A binder at this site faced a mixed chemical problem: it had to cover exposed methionine, alanine and tryptophan side chains while accommodating the acids and arginines among them. The target was an archaeal AsnC/Lrp ligand binding domain-containing protein, a transcription regulator, and the binder was an 86-residue helical miniprotein.

Target sequence: MEEMGTIRGYTIREGGVGLTALIRIKVSPGAEIGTFAGEVTGWEGVEILYEVSGEADLIALVHVDDTMALRALLDRMWMAAPTEIASTTTELVLEQY

Starting binder: SEEERERERERERERARRAFEYFDRYIDYVADRLRRGNPDYRELKRELRELLEHAREIYERYGGLDPEVAAIGEAALNRAEEVLAQ

Co-folded model of the target and the binder:
């Protein structure tokens, strides 16, 4: 790593470096998720929340500063909807084309 | 049946404990960022304030389950208030 670039996690910084992740959320059977979805889309770091078909019910595309911020965002989701969320699975985005 | 009711009460206790664990970790995160002098501290406090409202709802819903659950919840709510007061 170089000059400022000696560092720190992983990538170089252009307009800020951080993590991009997809958070796949499975919703409990019968749960109402509209209130949660409305709140989440207003949170810092959440670019968009998709309702999808398949294994997961929702997918959030998020941008956070580091792994601690990612964990905090997950904790916030669970705390905002503790009866509605059945599980989450998080995938870090390594590259976007 | 009484067996069914007992299982549901234990599930509720477990859910309450888990919710307050998530909240405690979130409070730790906010407190750490405030201690470091993060320039976004106003946004962090706003976010914690919003989540505290959810935590209060959970406390109202589950805090009557038993004294230990009530104590865990009360401690978490008090700690969030302390962090927000800084």
């Amino acid at each position: 790593m170089e000059e400022m670039g000696t560092i720190r996690g992983y990538t170089i910084r252009e307009g800020g470096v951080g993590l991009t992740a997809l958070i796949r959320i499975k919703v409990s059977p019968g749960a109402e998720i509209g209130t949660f979805a409305g709140e989440v889309t207003g949170w810092e770091g959440v670019e968009i929340l998709y309702e999808v078909s398949g294994e997961a019910d929702l997918i959030a595309l998020v941008h956070v500063d580091d792994t601690m911020a990612l964990r905090a965002l997950l904790d916030r989701m669970w705390m905002a909807a503790p009866t509605e969320i059945a599980s989450t699975t998080t995938e870090l985005v390594l590259e976007q084309y | 049946s009484e067996e069914e009711r007992e299982r549901e009460r234990e599930r509720e206790r477990e859910r309450a404990r888990r919710a307050f664990e998530y909240f405690d970790r979130y409070i730790d995160y906010v407190a750490d960022r405030l201690r470091r002098g993060n320039p976004d501290y106003r946004e962090l406090k706003r976010e914690l304030r919003e989540l505290l409202e959810h935590a209060r709802e959970i406390y109202e819903r589950y805090g009557g389950l038993d004294p230990e659950v009530a104590a865990i919840g009360e401690a978490a709510l008090n700690r969030a208030e302390e962090v927000l007061a800084q």

All structures and binding effects described here were predicted by computation, not measured.

The binder's first helix laid Tyr22, Phe23, Tyr26 and Tyr29 along the target helix running from Met68 to Ala80. Its second helix approached target Arg76, Met79 and the loop beyond. Each variant was made from the working design, the best so far, and displaced it only if predicted to bind better.

## Variant 1: Positions 33 and 51

R33K/L51M was probably indistinguishable from the working design in predicted affinity. Binder Lys33 lacked the salt bridge that arginine had made with target Asp65, and Met51 kept leucine's contact with target Arg76 but not with Met79. New packing by binder Arg25 on target Arg71 and binder His54 on target Met79 may have compensated. Neither replacement was kept.

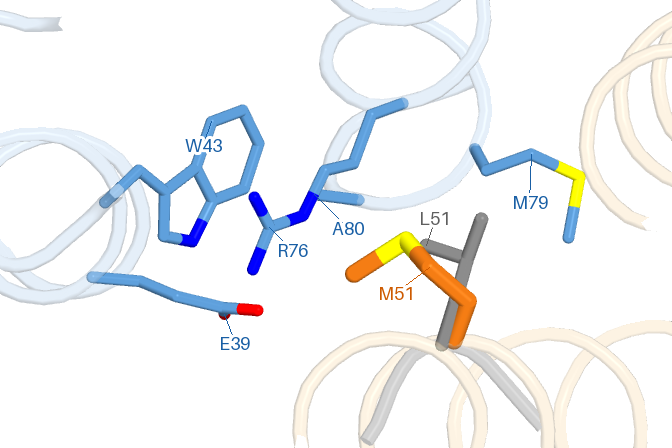
L51M near target Arg76, Met79 and Ala80, with the old side chain gray, the new one orange and target residues blue. These views use one predicted model apiece and draw its polar contacts as dashes; the text goes by what most predictions agree on, which may be fewer bonds.

## Variant 2: Positions 23 and 54

The F23W/H54F variant's predicted affinity sank far below that of the working design, and no reliable complex emerged. Binder Phe23 had rested on target Met79, while binder His54 had touched target Ala80 and hydrogen-bonded to Glu39. Tryptophan may have been too bulky, and phenylalanine could not supply that hydrogen bond.

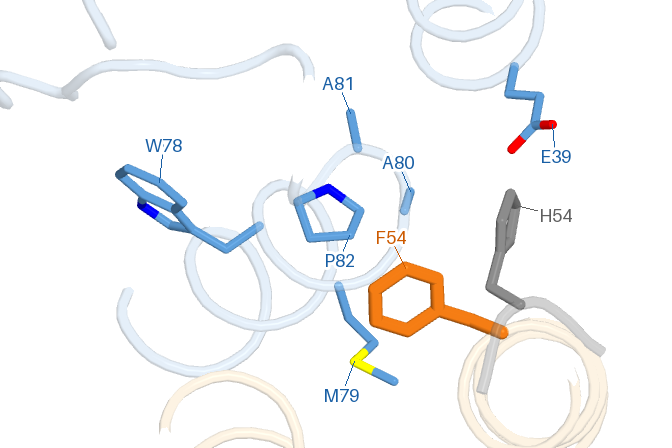
H54F, overlaid on the earlier pose, near target Glu39, Met79 and Ala80.

## Variant 3: Positions 23, 26 and 47

F23Y/Y26Q/E47Q greatly weakened predicted binding, leaving the binder's placement uncertain. It added a hydroxyl to the ring facing target Met79, removed the ring lying on target Ala72 and Arg76, and neutralized an acid paired with Arg76. Any of these could have been costly.

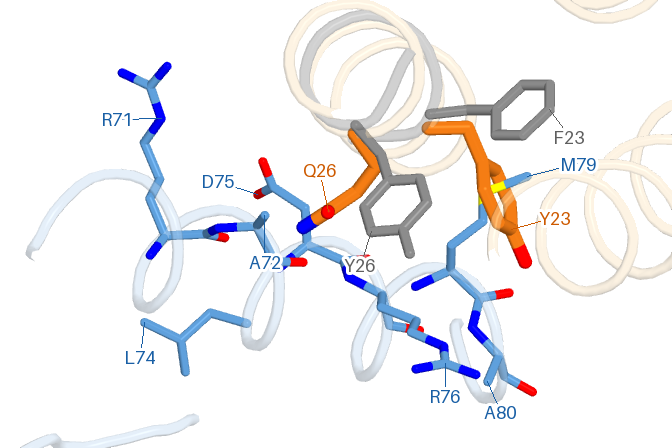
Y26Q and F23Y, overlaid on the earlier pose, near target Ala72, Arg76 and Met79.

## Variant 4: Positions 26 and 47

For Y26W/E47Y, the computed verdict was much worse, with no dependable binding geometry. Binder Tyr26 and Glu47 had both packed against target Arg76. Aromatic rings can stack on arginine, but tyrosine gave up the salt bridge of Glu47, and tryptophan may not have fitted in place of Tyr26.

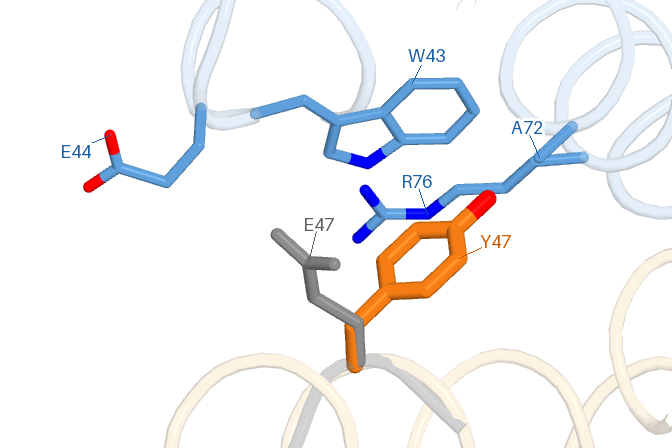
E47Y, overlaid on the earlier pose, near target Glu44 and Arg76.

## Variant 5: Positions 26 and 50

In silico, the Y26W/E50T variant's affinity declined steeply, and the complex was again unresolved. Short, neutral threonine could not reproduce the salt bridge from binder Glu50 to target Arg76. As in the previous variant, tryptophan arrived together with the loss of an acid, so their effects could not be separated.

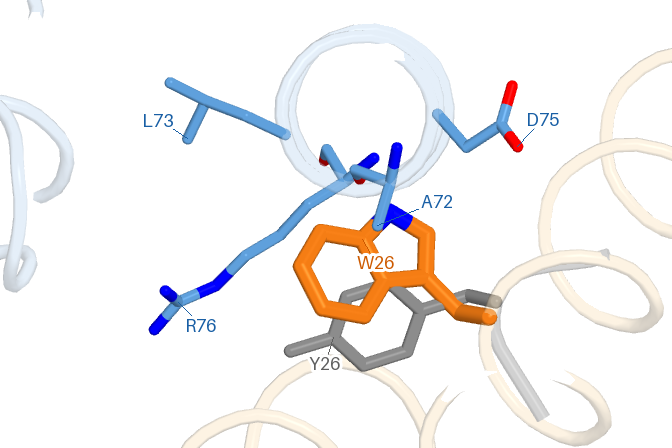
Y26W, overlaid on the earlier pose, near target Ala72, Asp75 and Arg76.

## Variant 6: Positions 29, 55 and 62

Y29N/A55R/Y62S was flagged as probably far looser than the working design, and could not be positioned with confidence. Binder Tyr29 had covered target Met68, Ala69 and Ala72, a nonpolar patch poorly suited to asparagine. Binder Ala55 and Tyr62 had only grazed target Met79 and Thr83, respectively, although replacing them might also have disturbed the binder's fold.

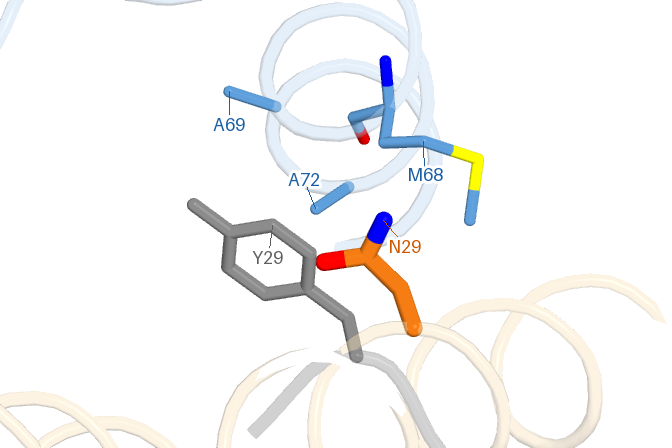
Y29N near target Met68, Ala69 and Ala72.

## Variant 7: Positions 25, 47 and 54

The R25Y/E47F/H54Q variant's expected affinity fell far below that of the working design, with no trustworthy pose. Two salt bridges were forfeited, from binder Arg25 to target Asp75 and from binder Glu47 to target Arg76. Glutamine might in principle have preserved the hydrogen bond from binder position 54 to target Glu39, but this could not be judged.

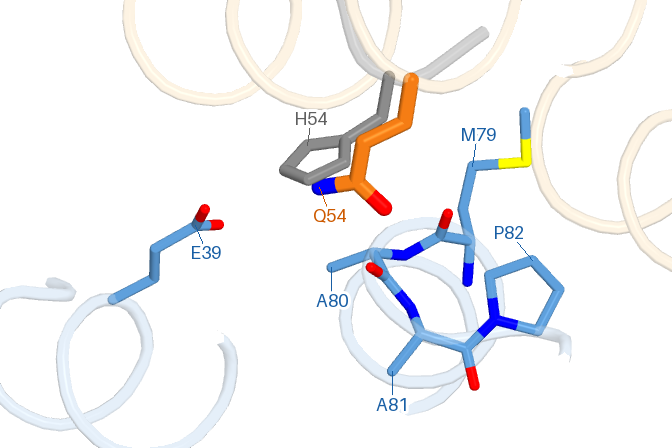
H54Q, overlaid on the earlier pose, near target Glu39 and Ala80.

## Variant 8: Positions 38 and 40

N38D/D40K strengthened predicted binding and became the working design. Neither residue, both in the loop after the binder's first helix, had made a lasting target contact. Asp38 still made none, but Lys40 formed a salt bridge with target Glu44, suggesting that positive charge suited this acidic edge.

Elsewhere, binder Phe20 gained packing on target Met79, Leu51 reached target Ala80, and His54 hydrogen-bonded to the Ala80 backbone.

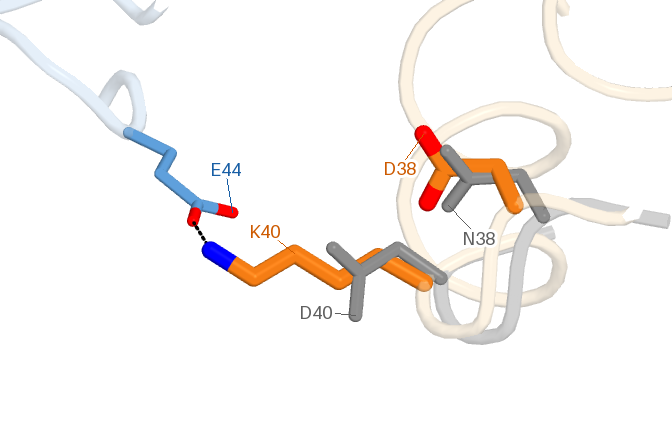
D40K and N38D, with target Glu44.

## Variant 9: Positions 15, 43 and 71

For R15I/E43R/A71R, the computed verdict was better, and all three replacements were carried forward. In the first helix, binder Ile15 packed on target Pro82 as well as Thr83, where arginine had reached only Thr83. In the second, binder Arg43 kept glutamate's packing on target Glu44 without the like-charge pairing. Binder position 71, in the third helix, made no steady contact before or after.

Added nonpolar contact and relieved repulsion were both plausible causes. The gain came despite losing the Lys40 salt bridge, the Phe20 packing and the His54 bond to the target backbone.

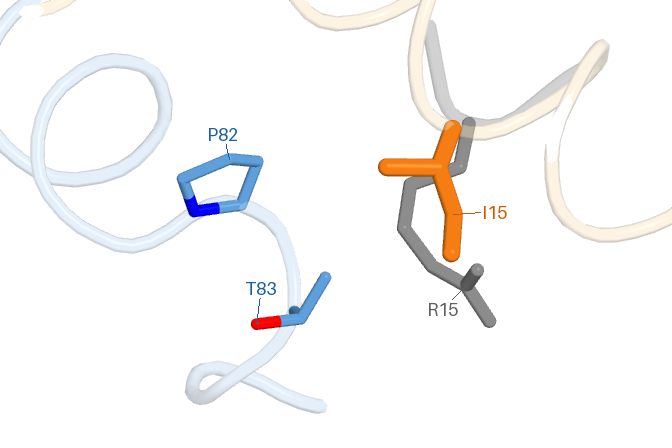
R15I near target Pro82 and Thr83.

## Variant 10: Positions 29 and 47

In silico, the Y29V/E47D variant's affinity dropped sharply relative to the working design. Binder Val29 touched only target Ala72, giving up tyrosine's coverage of Met68 and Ala69. Binder Asp47 retained the salt bridge to target Arg76 but lay near the like charge of target Glu44. Either defect could have contributed, and the return of binder Lys40's salt bridge to Glu44 did not rescue the variant.

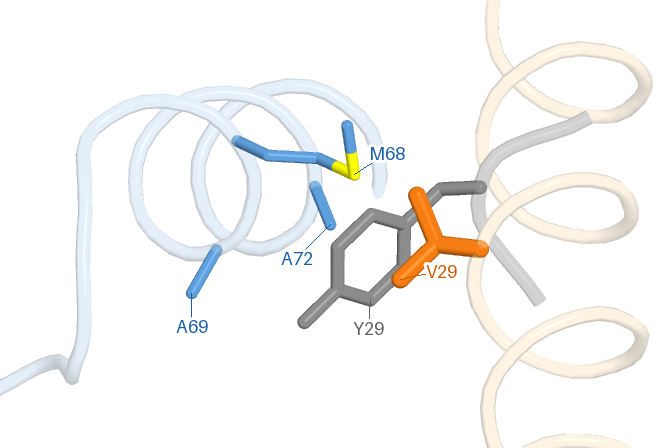
Y29V near target Met68, Ala69 and Ala72.

## Variant 11: Positions 18, 25 and 40

R18L/R25Y/K40A was predicted to be far looser than the working design and yielded no convincing complex. Binder Arg18 had only brushed target Trp78 and Pro82, and binder Lys40 had skimmed target Asp65. The clearest loss was binder Arg25's salt bridge to target Asp75, though removing three positive charges may also have mattered.

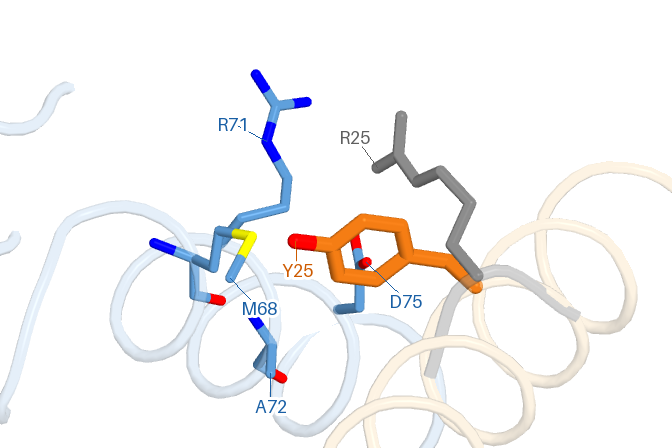
R25Y, overlaid on the earlier pose, near target Arg71 and Asp75.

## Variant 12: Positions 25 and 40

The R25E/K40R variant's predicted affinity sank far below that of the working design, and its pose was indeterminate. Binder Arg25 had sat near target Arg71, so an acid might have seemed attractive there, but it would also face target Asp75. Because K40R conserved charge at a marginal contact, the reversal at position 25 was the likelier cause.

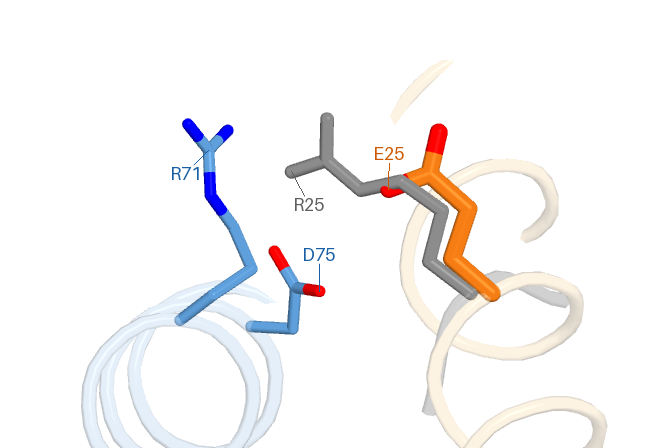
R25E, overlaid on the earlier pose, near target Arg71 and Asp75.

## Variant 13: Positions 51 and 54

L51Q/H54F greatly weakened modelled binding. Binder Gln51 hydrogen-bonded to target Arg76, including its backbone, but lost leucine's packing on Met79. Binder Phe54 packed on target Glu39 and Ala80 without histidine's hydrogen bond to Glu39. The pair apparently inverted the preferred chemistry, placing an amide at a hydrophobic contact and a hydrocarbon ring against an acid.

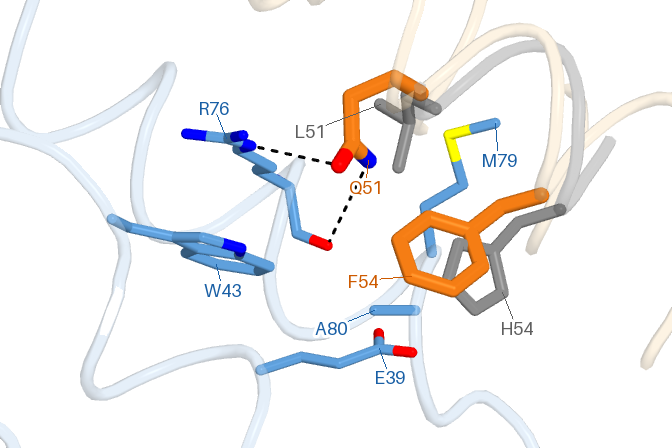
L51Q and H54F near target Glu39, Arg76, Met79 and Ala80.

## Variant 14: Positions 25 and 26

For R25I/Y26W, the computed verdict was much worse, without a credible docking arrangement. Isoleucine could not pair with target Asp75, and tryptophan enlarged the ring over target Ala72 and Arg76. Every variant carrying Y26W had fared badly, but each had also given up a salt bridge.

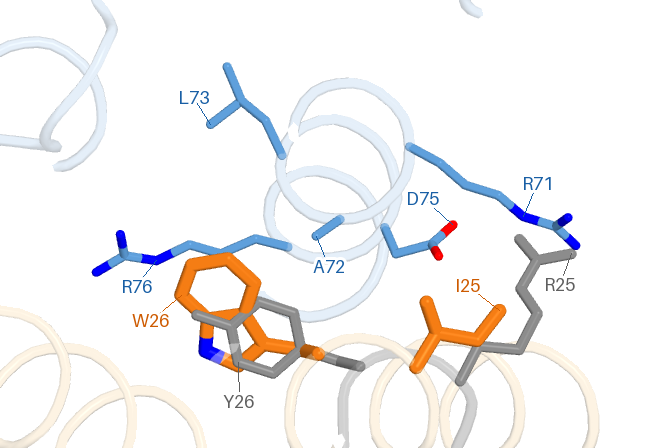
Y26W and R25I near target Arg71, Ala72, Asp75 and Arg76.

## Variant 15: Positions 58 and 62

In silico, the I58V/Y62F variant's affinity improved, and it became the working design. In the second helix, binder Val58 kept isoleucine's contact with target Pro82 but not Met79, while Phe62 packed on target Thr83, which tyrosine had scarcely reached.

Binder Phe20 and Ala55 now packed on target Met79, and His54 regained its bond to the target Ala80 backbone. Trimming a methyl and a hydroxyl may have let the surfaces settle closer, though neither replacement was tested alone.

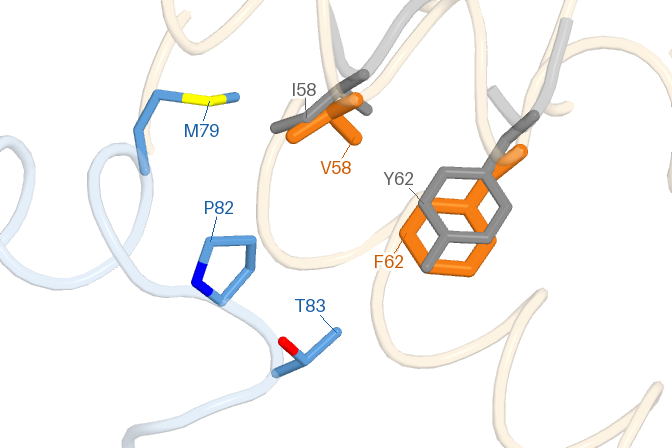
I58V and Y62F near target Met79, Pro82 and Thr83.

## Variant 16: Positions 50, 55 and 61

E50N/A55I/R61F was flagged as probably far looser than the working design, with no well-defined complex. Asparagine removed binder Glu50's charge pairing with target Arg76, and isoleucine may have crowded target Met79, which binder Ala55 already touched. Binder Arg61 had made only glancing contact with target Thr83, so its role was unclear.

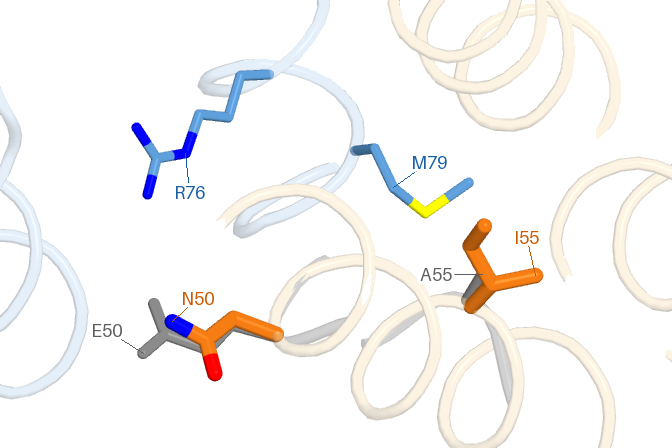
E50N and A55I, overlaid on the earlier pose, near target Arg76 and Met79.

## Variant 17: Positions 25, 43 and 58

The R25W/R43Y/V58W variant's expected affinity fell far below that of the working design, and no pose was secure. Large rings replaced the binder arginines beside target Asp75 and Glu44, and the compact valine on target Pro82. Lost charge complementarity and steric crowding were both reasonable explanations.

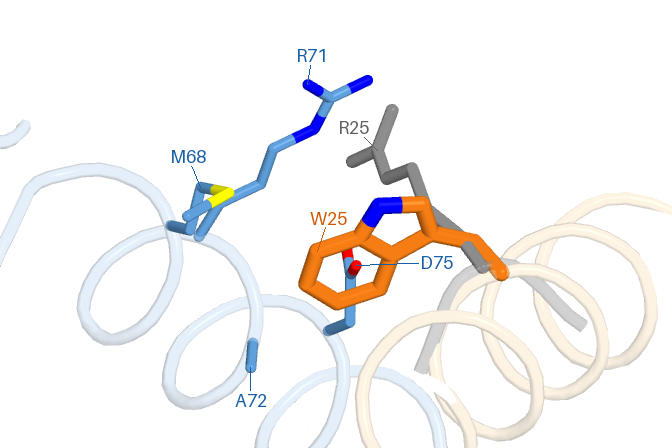
R25W, overlaid on the earlier pose, near target Arg71 and Asp75.

## Variant 18: Positions 19, 20 and 33

A19M/F20Y/R33E greatly weakened predicted binding. In the first helix, binder Met19 added target Met79 to alanine's contact with Pro82, but Tyr20 lost phenylalanine's hold on Met79. Binder Glu33 could not keep arginine's salt bridge to target Asp65, which binder Lys40 took up instead.

Binder Arg18, Arg25 and Leu51 also lost packing on target Trp78, Arg71 and Ala80, respectively, suggesting that the interface had shifted.

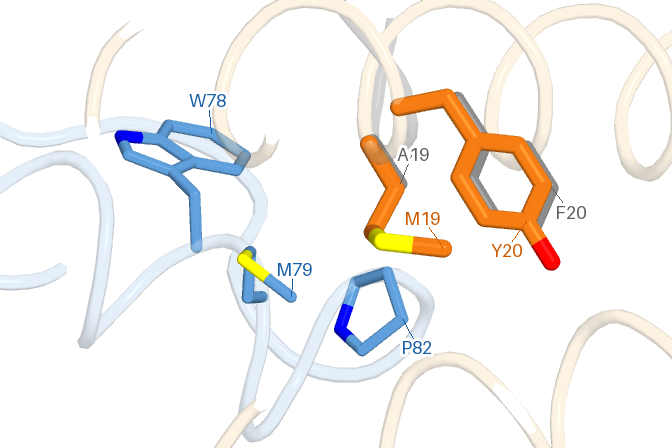
A19M and F20Y near target Trp78, Met79 and Pro82.

## What the predictions favored

The best design overall was variant 15, carrying R15I/N38D/D40K/E43R/I58V/Y62F/A71R. It was predicted to bind far better than the starting binder, with a confidently modelled interface.

Final binder: SEEEREREREREREIARRAFEYFDRYIDYVADRLRRGDPKYRRLKRELRELLEHAREVYERFGGLDPEVARIGEAALNRAEEVLAQ

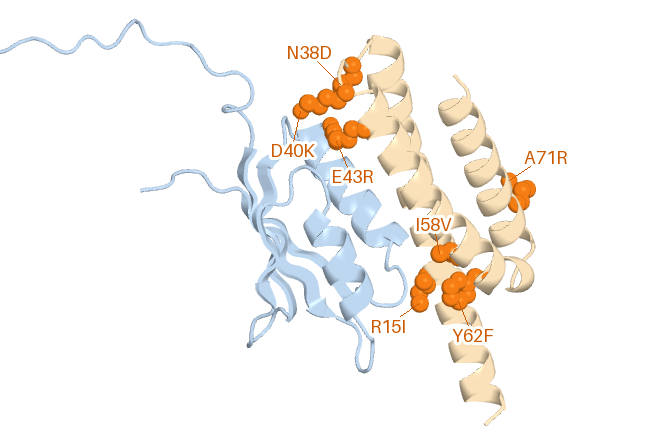
The final complex, with the target pale blue, the binder pale orange and side chains that differ from the start as orange spheres.

Because replacements always came in groups, preferences at single positions remained inferences. The predictions favored a row of binder aromatics along the target helix: Tyr29 over Met68, Ala69 and Ala72, Tyr26 over Ala72 and Arg76, and Tyr22 against Asp75 and Trp78. Target Met79 was best served by nonpolar binder residues, namely Phe20, Phe23, Leu51 and the small Ala55. Target Pro82 and Thr83 suited binder Ile15, Ala19, Val58 and Phe62.

Around this core, the predictions favored matched polar groups: binder Arg25 for target Asp75, Glu47 and Glu50 for target Arg76, His54 for target Glu39 and the Ala80 backbone, and basic residues facing target Glu44 and Asp65. They disfavored variants that stripped the charge from binder positions 25, 47 or 50, shrank Tyr29, or put polar groups or extra bulk against the target's Met79 and Pro82.